The site on this target, a Lactobacillales protein containing a methylated-DNA-[protein]-cysteine S-methyltransferase DNA-binding domain, posed a mixed chemical problem: a hydrophobic patch bordered by charges of both signs and by exposed loop backbone. Every structure and binding outcome here was computed, not measured.

Target: MAEITENTKKILEVILNLKEGQVMSYRDVGALAGLPNGARQVSRILHSMSKKYELPWWRVVRSDRTIGLPEPAKSEQMELLKKEGISFTAQGKIIIEDELL

Starting nanobody, numbered sequentially: DVQLVESGGGLVQPGGSLRLSCAASGRTSSIRIMGWFRQAPGKEREFIGAIILSNSFIYYALSEKGRFTISRDNSKNTLYLQMNSLRPEDTAVYYCAATRSPEGSITEADYWGQGTLVTVSS

In silico complex, binder last:
């Protein structure tokens, strides 16, 4: 019995397309999946389905380039992103090389 | 305001290739996501893929096994769709779309081009 909605399938597909060194906001995952104002639903899917579908959950961040998860997940996410070559400011904000754009 | 103009469509034989262009003009700084759609006669509009302009991430919704490639020329505000190994079922009007809203989705895009016709026929 498939209980996964079409919106959920699209969100999972977008997240699974993130590769090493790439980050995307919850909002943009929703936007690509066809779901306006979808950040909350994306967050819920990451929370409930990451283990089951082996999602690269650490590659999804807030639109302001910060990590919105509490400890210990916050530190775990930062370490996973650093391992993939992502840099952070002292305030914990992700540095994007093409910041000037 | 933003205007999108597609070009590059035409008649091509099966197995052939075409590169579609979408030129964006006007207040292009308001654009956050650009994408390609197509609509075959009598069918629903189909999302092909999109690019997030801030980080150049490209997402492909259509399961084409790498036959279609999206790219962009930042200096010319032009989005491209390279279509290879074309098949008769790829016959459609191809549309360029763009979002302005941070909360919008590409499937409900604010700006749409007029479309360019691609016909794949032997």

Initially, the binder's I52, F57 and Y59 in CDR2 covered the patch around target M24 and L32. CDR3 followed the target from A31 to N37, and R32 in CDR1 paired with target D28. Each round changed the template, meaning the best design so far.

## Round 1: positions 55 and 102

The N55->Q, P102->E variant was predicted to bind less tightly than the template. E102 gained a salt bridge to target R27, but Q55 traded a hydrogen bond to the target's V23 backbone for packing against I96. Binder Y59 also lost its hydrogen bond to target E13, so the losses may have outweighed the new charge pair.

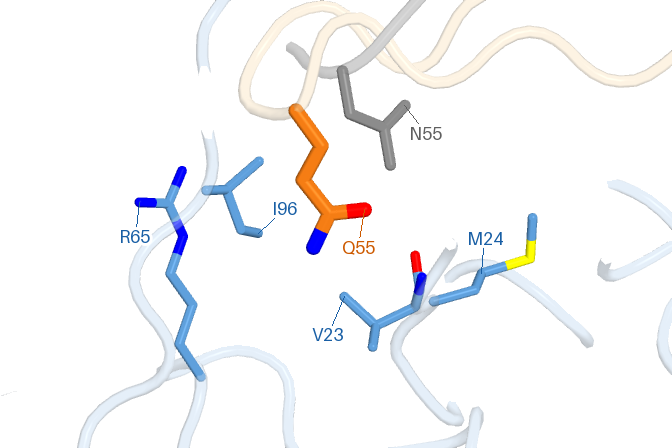
N55->Q near target V23 and I96, with the old side chain gray, the new one orange and target residues blue. Dashes in these pictures mark polar contacts in a single prediction; the discussion ignores those that don't recur across predictions.

## Round 2: positions 102 and 103

According to the model, P102->M with E103->D greatly decreased binding. The original CDR3 residues had made backbone hydrogen bonds to target R27 and N37. Removing proline may have loosened the loop, but the variant could not be placed reliably enough to tell.

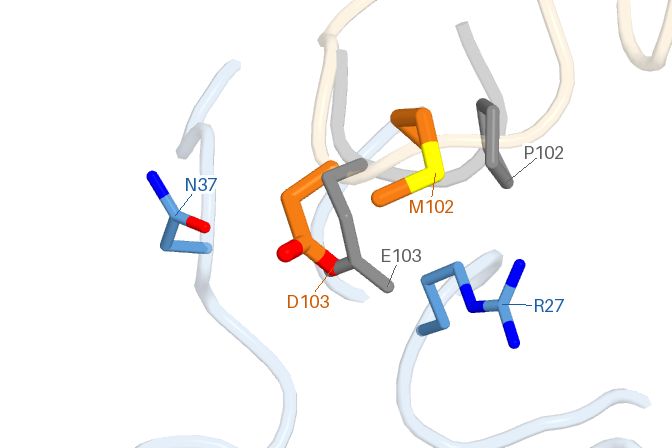
P102->M and E103->D beside target R27 and N37.

## Round 3: positions 59, 103 and 105

What Y59->G, E103->Q and S105->I did to predicted binding was weaken it sharply, leaving no trustworthy complex. Glycine removed the phenol that had bonded to target E13, while isoleucine added bulk where serine had nestled against target A31 and G34 through P36. Either could have hurt.

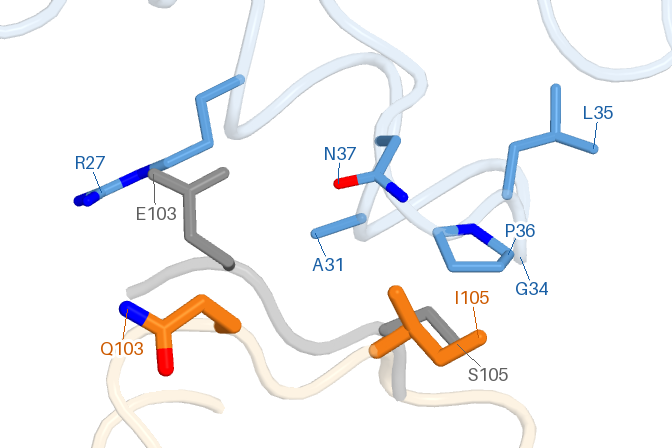
S105->I and E103->Q along target G34 through N37.

## Round 4: positions 104 and 108

Modelled engagement by the G104->Y, E108->K variant waned badly, and its position became uncertain. Both original residues had only grazed target P36, so lost contacts explained little. Perhaps the CDR3 turn needed glycine's flexibility.

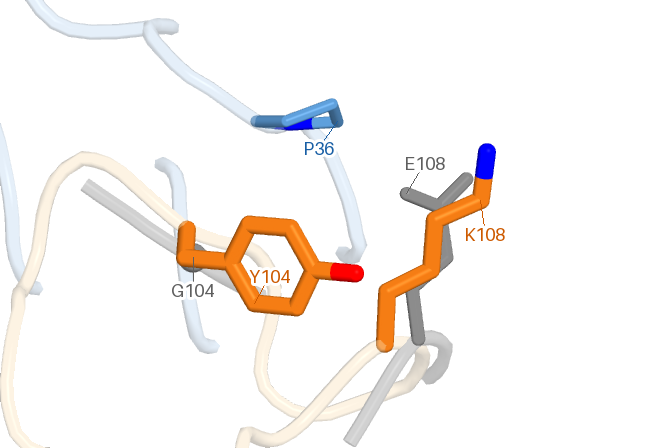
G104->Y and E108->K near target P36.

## Round 5: positions 59, 103 and 105

The Y59->R, E103->R, S105->I variant was expected to bind far less tightly than the template. Arginine at 59 could in principle have replaced tyrosine's hydrogen bond to target E13 with a salt bridge, but no credible arrangement emerged. S105->I, shared with round 3, was a suspect, though never tested alone.

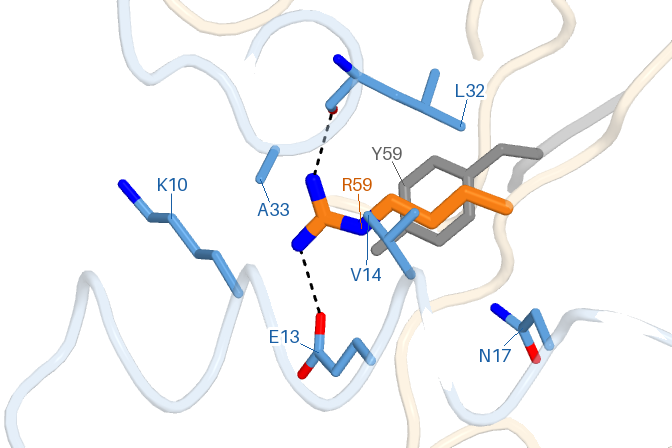
Y59->R near target E13, V14 and N17.

## Round 6: positions 52 and 100

In the structural model, I52->L with R100->T increased binding. Leucine kept contact with target M24 and D28 but left L32, while binder I33 settled onto target A31 and L32, and binder F57 reached target V14. Position 100 had no lasting contact before or after. Hydrophobic repacking or an indirect effect on CDR3 could have been responsible, and both changes entered the template.

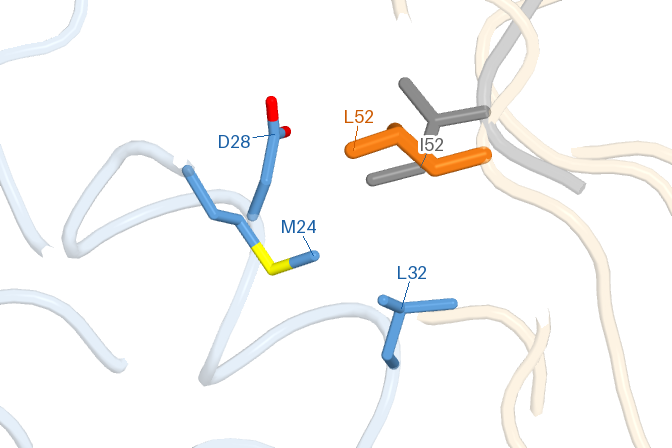
I52->L against target M24, D28 and L32.

## Round 7: positions 59 and 106

Y59->K and I106->F left predicted binding about as it was. Lysine gave up target E13 and V14 for a hydrogen bond to the L32 backbone. Phenylalanine preserved the main-chain bond to target A31 and added packing on G34, although binder I33 lost its packing. The exchanges apparently balanced, and the template was kept.

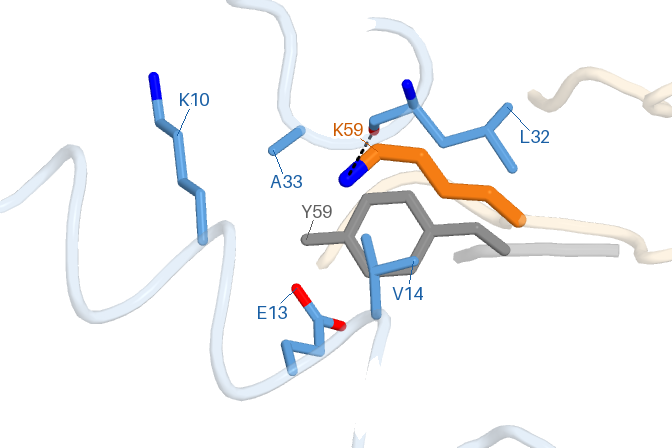
Y59->K among target E13, V14 and L32.

## Round 8: positions 33 and 52

With I33->L and L52->Q, computed engagement waned. Binder L33 covered the same residues as isoleucine had, whereas Q52 hydrogen-bonded to target D28 and abandoned M24. A polar amide seemed a poor exchange for hydrophobic cover, though binder Y59 also lost its bond to target E13.

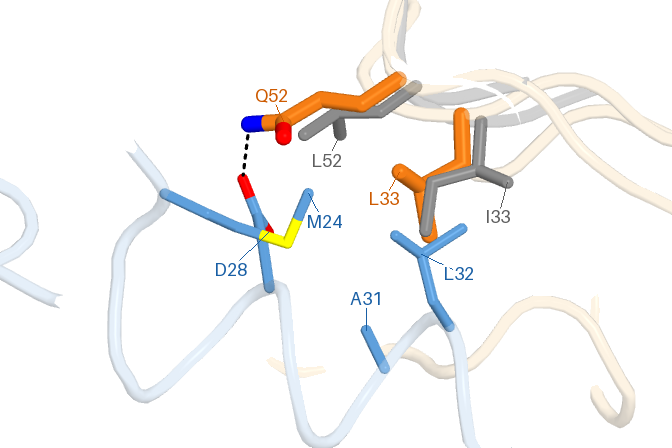
L52->Q and I33->L facing target M24, D28, A31 and L32.

## Round 9: positions 52 and 105

The L52->F, S105->T variant was predicted to bind much less tightly. The nanobody sat differently, with F52 off target M24 and T105 touching target A31 but no longer the adjoining loop. Both replacements were larger, suggesting that at least one site had little spare room.

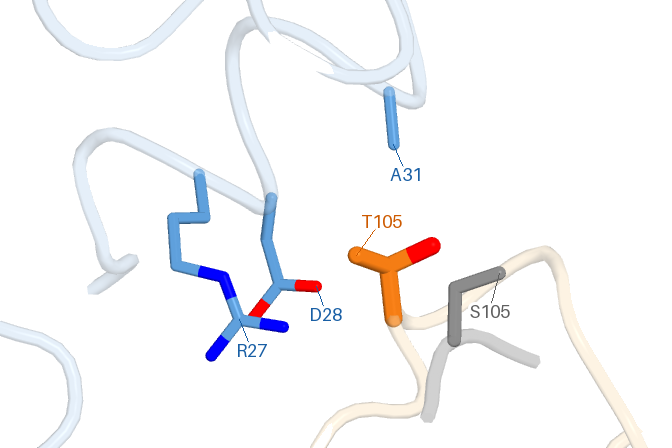
S105->T near target R27, D28 and A31, with the old binder laid onto the new pose.

## Round 10: positions 33 and 105

According to the model, I33->L with S105->G decreased binding. Leucine again preserved packing on target A31 and L32, but glycine only skimmed the surface that serine had filled. Being small was probably not sufficient at 105, although a cost from L33 could not be excluded.

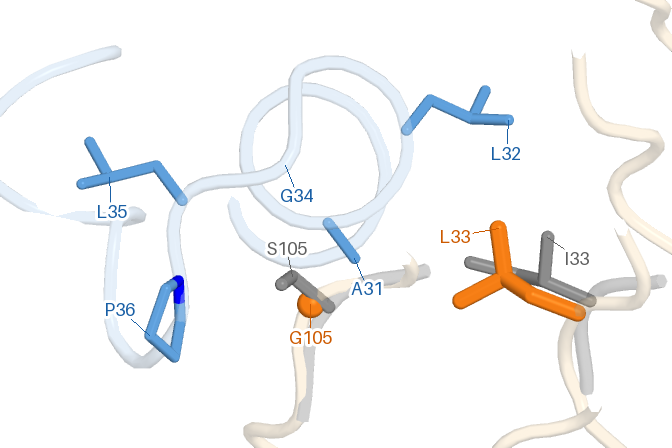
S105->G and I33->L by target A31, L32 and G34 through P36.

## Round 11: positions 105 and 106

What S105->H and I106->V did to modelled binding was weaken it greatly. Both retained their predecessors' contacts, yet binder E103 lost its backbone bond to target N37, and binder Y59 its bond to target E13. The imidazole may have nudged neighbouring parts of the interface apart.

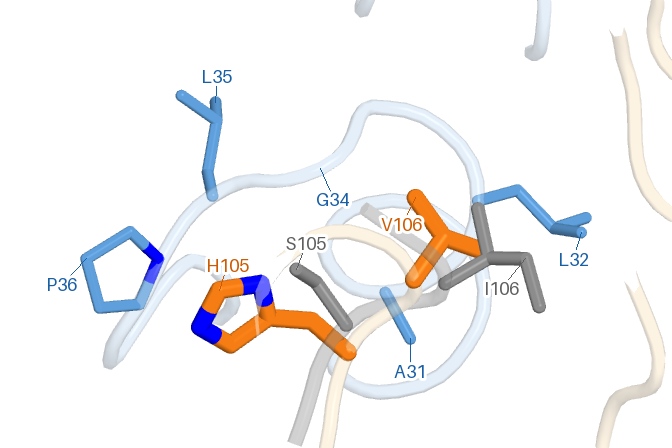
S105->H and I106->V against target A31, L32 and G34 through P36.

## Round 12: positions 103, 105 and 106

Predicted engagement by the E103->V, S105->L, I106->T variant fell steeply. The binder shifted, V103 and T106 lacked the backbone bonds to target N37 and A31, and L105 found no stable partner. The salt bridge from binder R32 to target D28 also disappeared, consistent with CDR3 positioning the whole nanobody.

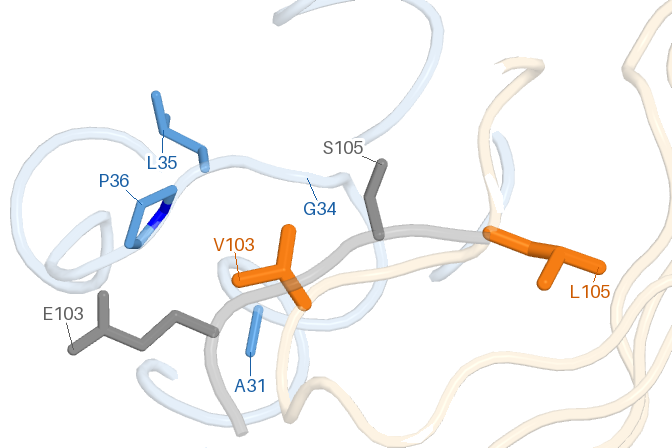
E103->V and S105->L near target G34 through P36, with the old binder laid onto the new pose.

## Round 13: positions 32 and 103

The R32->K, E103->N variant was expected to bind far less tightly. Lysine kept the salt bridge to target D28, and asparagine kept the backbone bond to target N37 while adding a hydrogen bond to R27. Binder Y59 and P102 lost their hydrogen bonds, but the contacts only partly explained so large a drop.

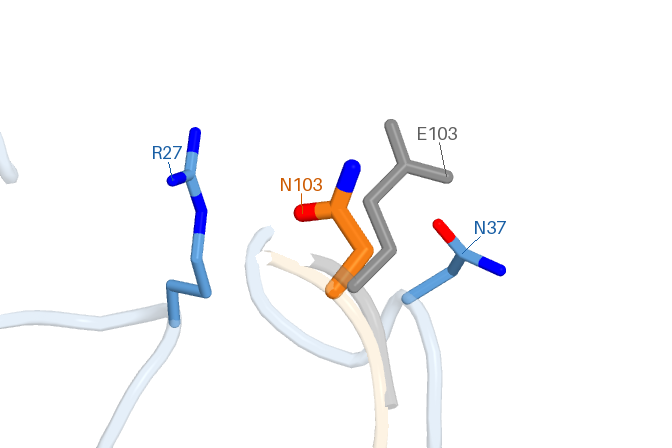
E103->N with target R27 and N37.

## Round 14: positions 99, 102 and 107

In the model, T99->V, P102->E and T107->A together increased binding. Glutamate retained the backbone hydrogen bond to target R27 and added a salt bridge to it. A107 still lay against target G34, without threonine's hydrogen bond, and position 99 remained outside the interface. The charge pair was a plausible contributor, though it had not sufficed in round 1, where binder Y59 lost its bond. All three changes joined the template.

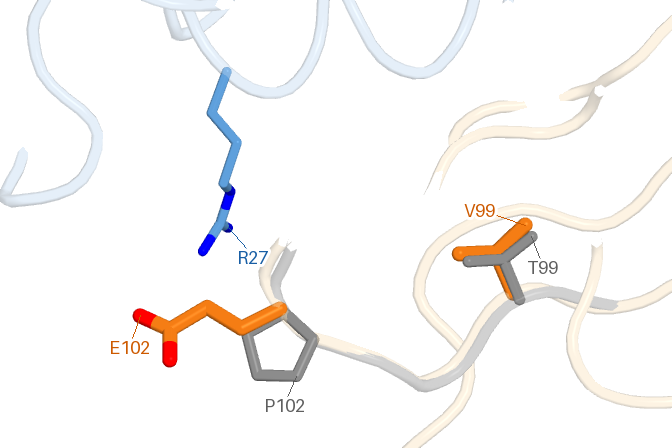
P102->E and T99->V, shown with target R27.

## Round 15: positions 54, 105 and 106

S54->G, S105->K and I106->L severely weakened predicted binding, and no dependable pose remained. S54 had made no lasting contact, whereas S105 had hydrogen-bonded to the target's G34 backbone and I106 to that of A31. A long, charged lysine probably fitted this close approach poorly.

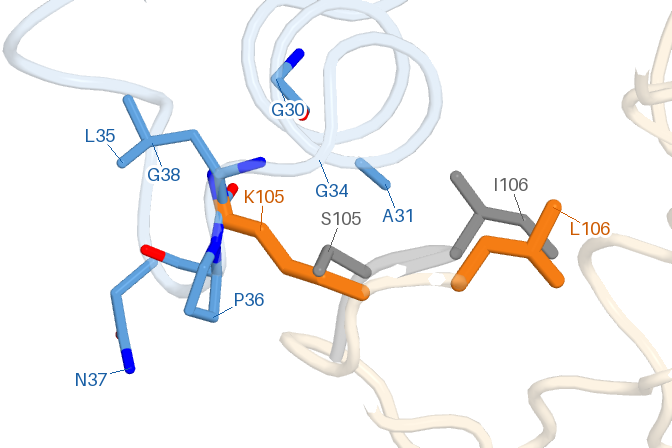
S105->K and I106->L near target A31 and G34 through P36, with the variant laid onto the earlier pose.

## Round 16: positions 32 and 105

Computed engagement by the R32->S, S105->V variant dropped sharply. Serine at 32 lost the salt bridge to target D28. Valine packed where S105 had, but lacked a hydroxyl and the hydrogen bond to target G34, and the backbone bond from binder E103 to target N37 went too. Either change could have dominated.

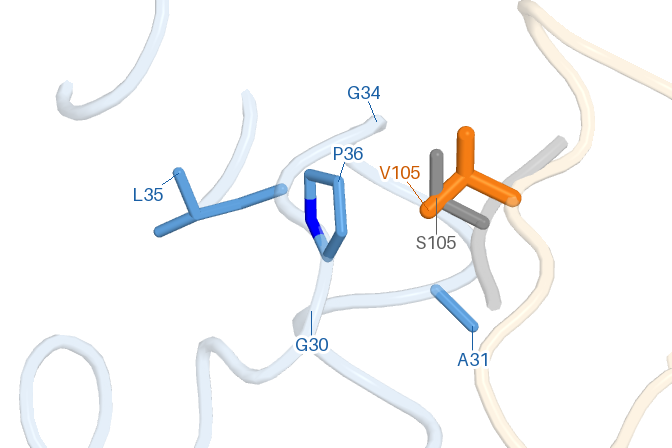
S105->V beside target A31 and G34 through P36.

## Round 17: positions 32 and 55

The R32->Y, N55->Q variant was predicted to bind less tightly. Tyrosine removed a positive charge near target R27 but reduced the D28 salt bridge to a hydrogen bond, while Q55 still bonded to the target's V23 backbone. Losing the charge pair, along with some CDR2 packing, was the likelier cost.

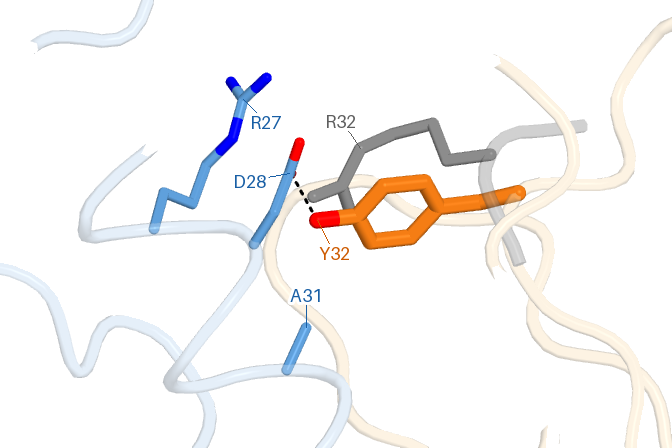
R32->Y near target R27, D28 and A31.

## Round 18: positions 30 and 55

According to the model, S30->G with N55->Q left binding essentially unaffected. Position 30 stayed clear of the target, and Q55 merely brushed target V23 and I96, suggesting that asparagine's hydrogen bond was dispensable here. Neither change was carried forward.

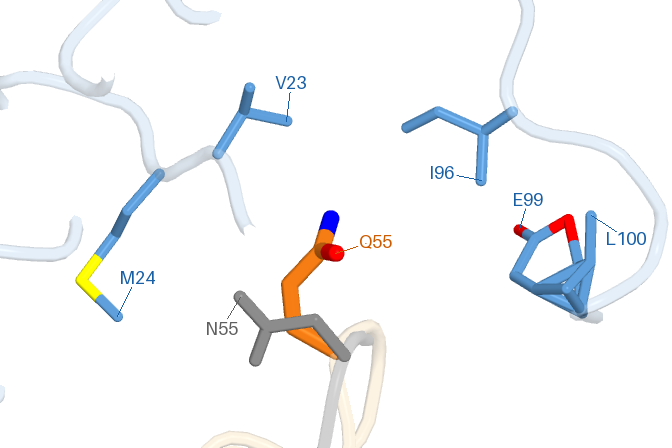
N55->Q near target V23, M24 and I96.

## Round 19: positions 100, 102 and 109

What T100->R, E102->P and A109->V did to predicted binding was weaken it. Proline lost both the salt bridge and the backbone bond to target R27, while positions 100 and 109 made no persistent contact. This supported a role for glutamate without isolating it.

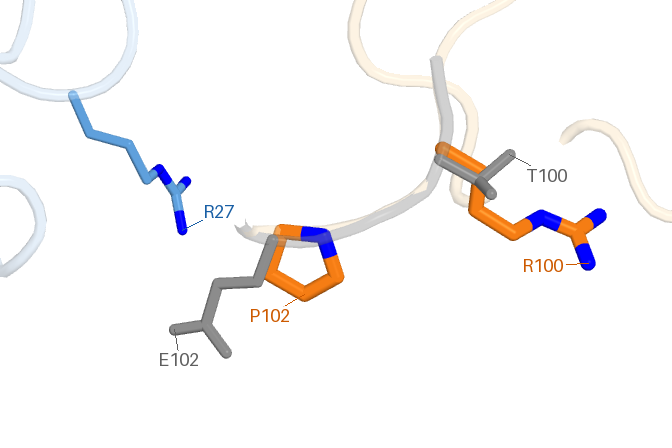
E102->P and T100->R, shown with target R27.

## What the predictions favored

The best design came from round 14, carried I52->L, T99->V, R100->T, P102->E and T107->A, and was predicted to bind far better than the start.

Final nanobody: DVQLVESGGGLVQPGGSLRLSCAASGRTSSIRIMGWFRQAPGKEREFIGAILLSNSFIYYALSEKGRFTISRDNSKNTLYLQMNSLRPEDTAVYYCAAVTSEEGSIAEADYWGQGTLVTVSS

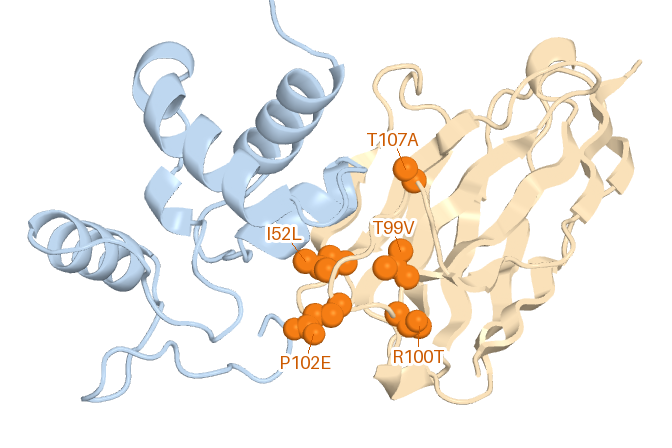
The final complex, with the target pale blue, the binder pale orange and changed side chains as orange spheres.

The predictions favored hydrophobic cover from binder I33, L52 and F57 over the patch around target M24 and L32. At its rim they favored complementary partners: arginine at 32 for target D28, tyrosine at 59 for target E13, and glutamate at 102 for target R27. Lysine at 59 was tolerated alongside phenylalanine at 106.

In CDR3, they favored backbone bonds from 103 and 106 to target N37 and A31, with a small, hydrogen-bonding serine at 105. Every variant that replaced S105, E103 or R32 fared worse, although always with other changes present. The modelled outcomes argued against bulk at 104 or 105, a polar or aromatic residue at 52, and anything that pulled the CDR3 backbone away from the target's loop.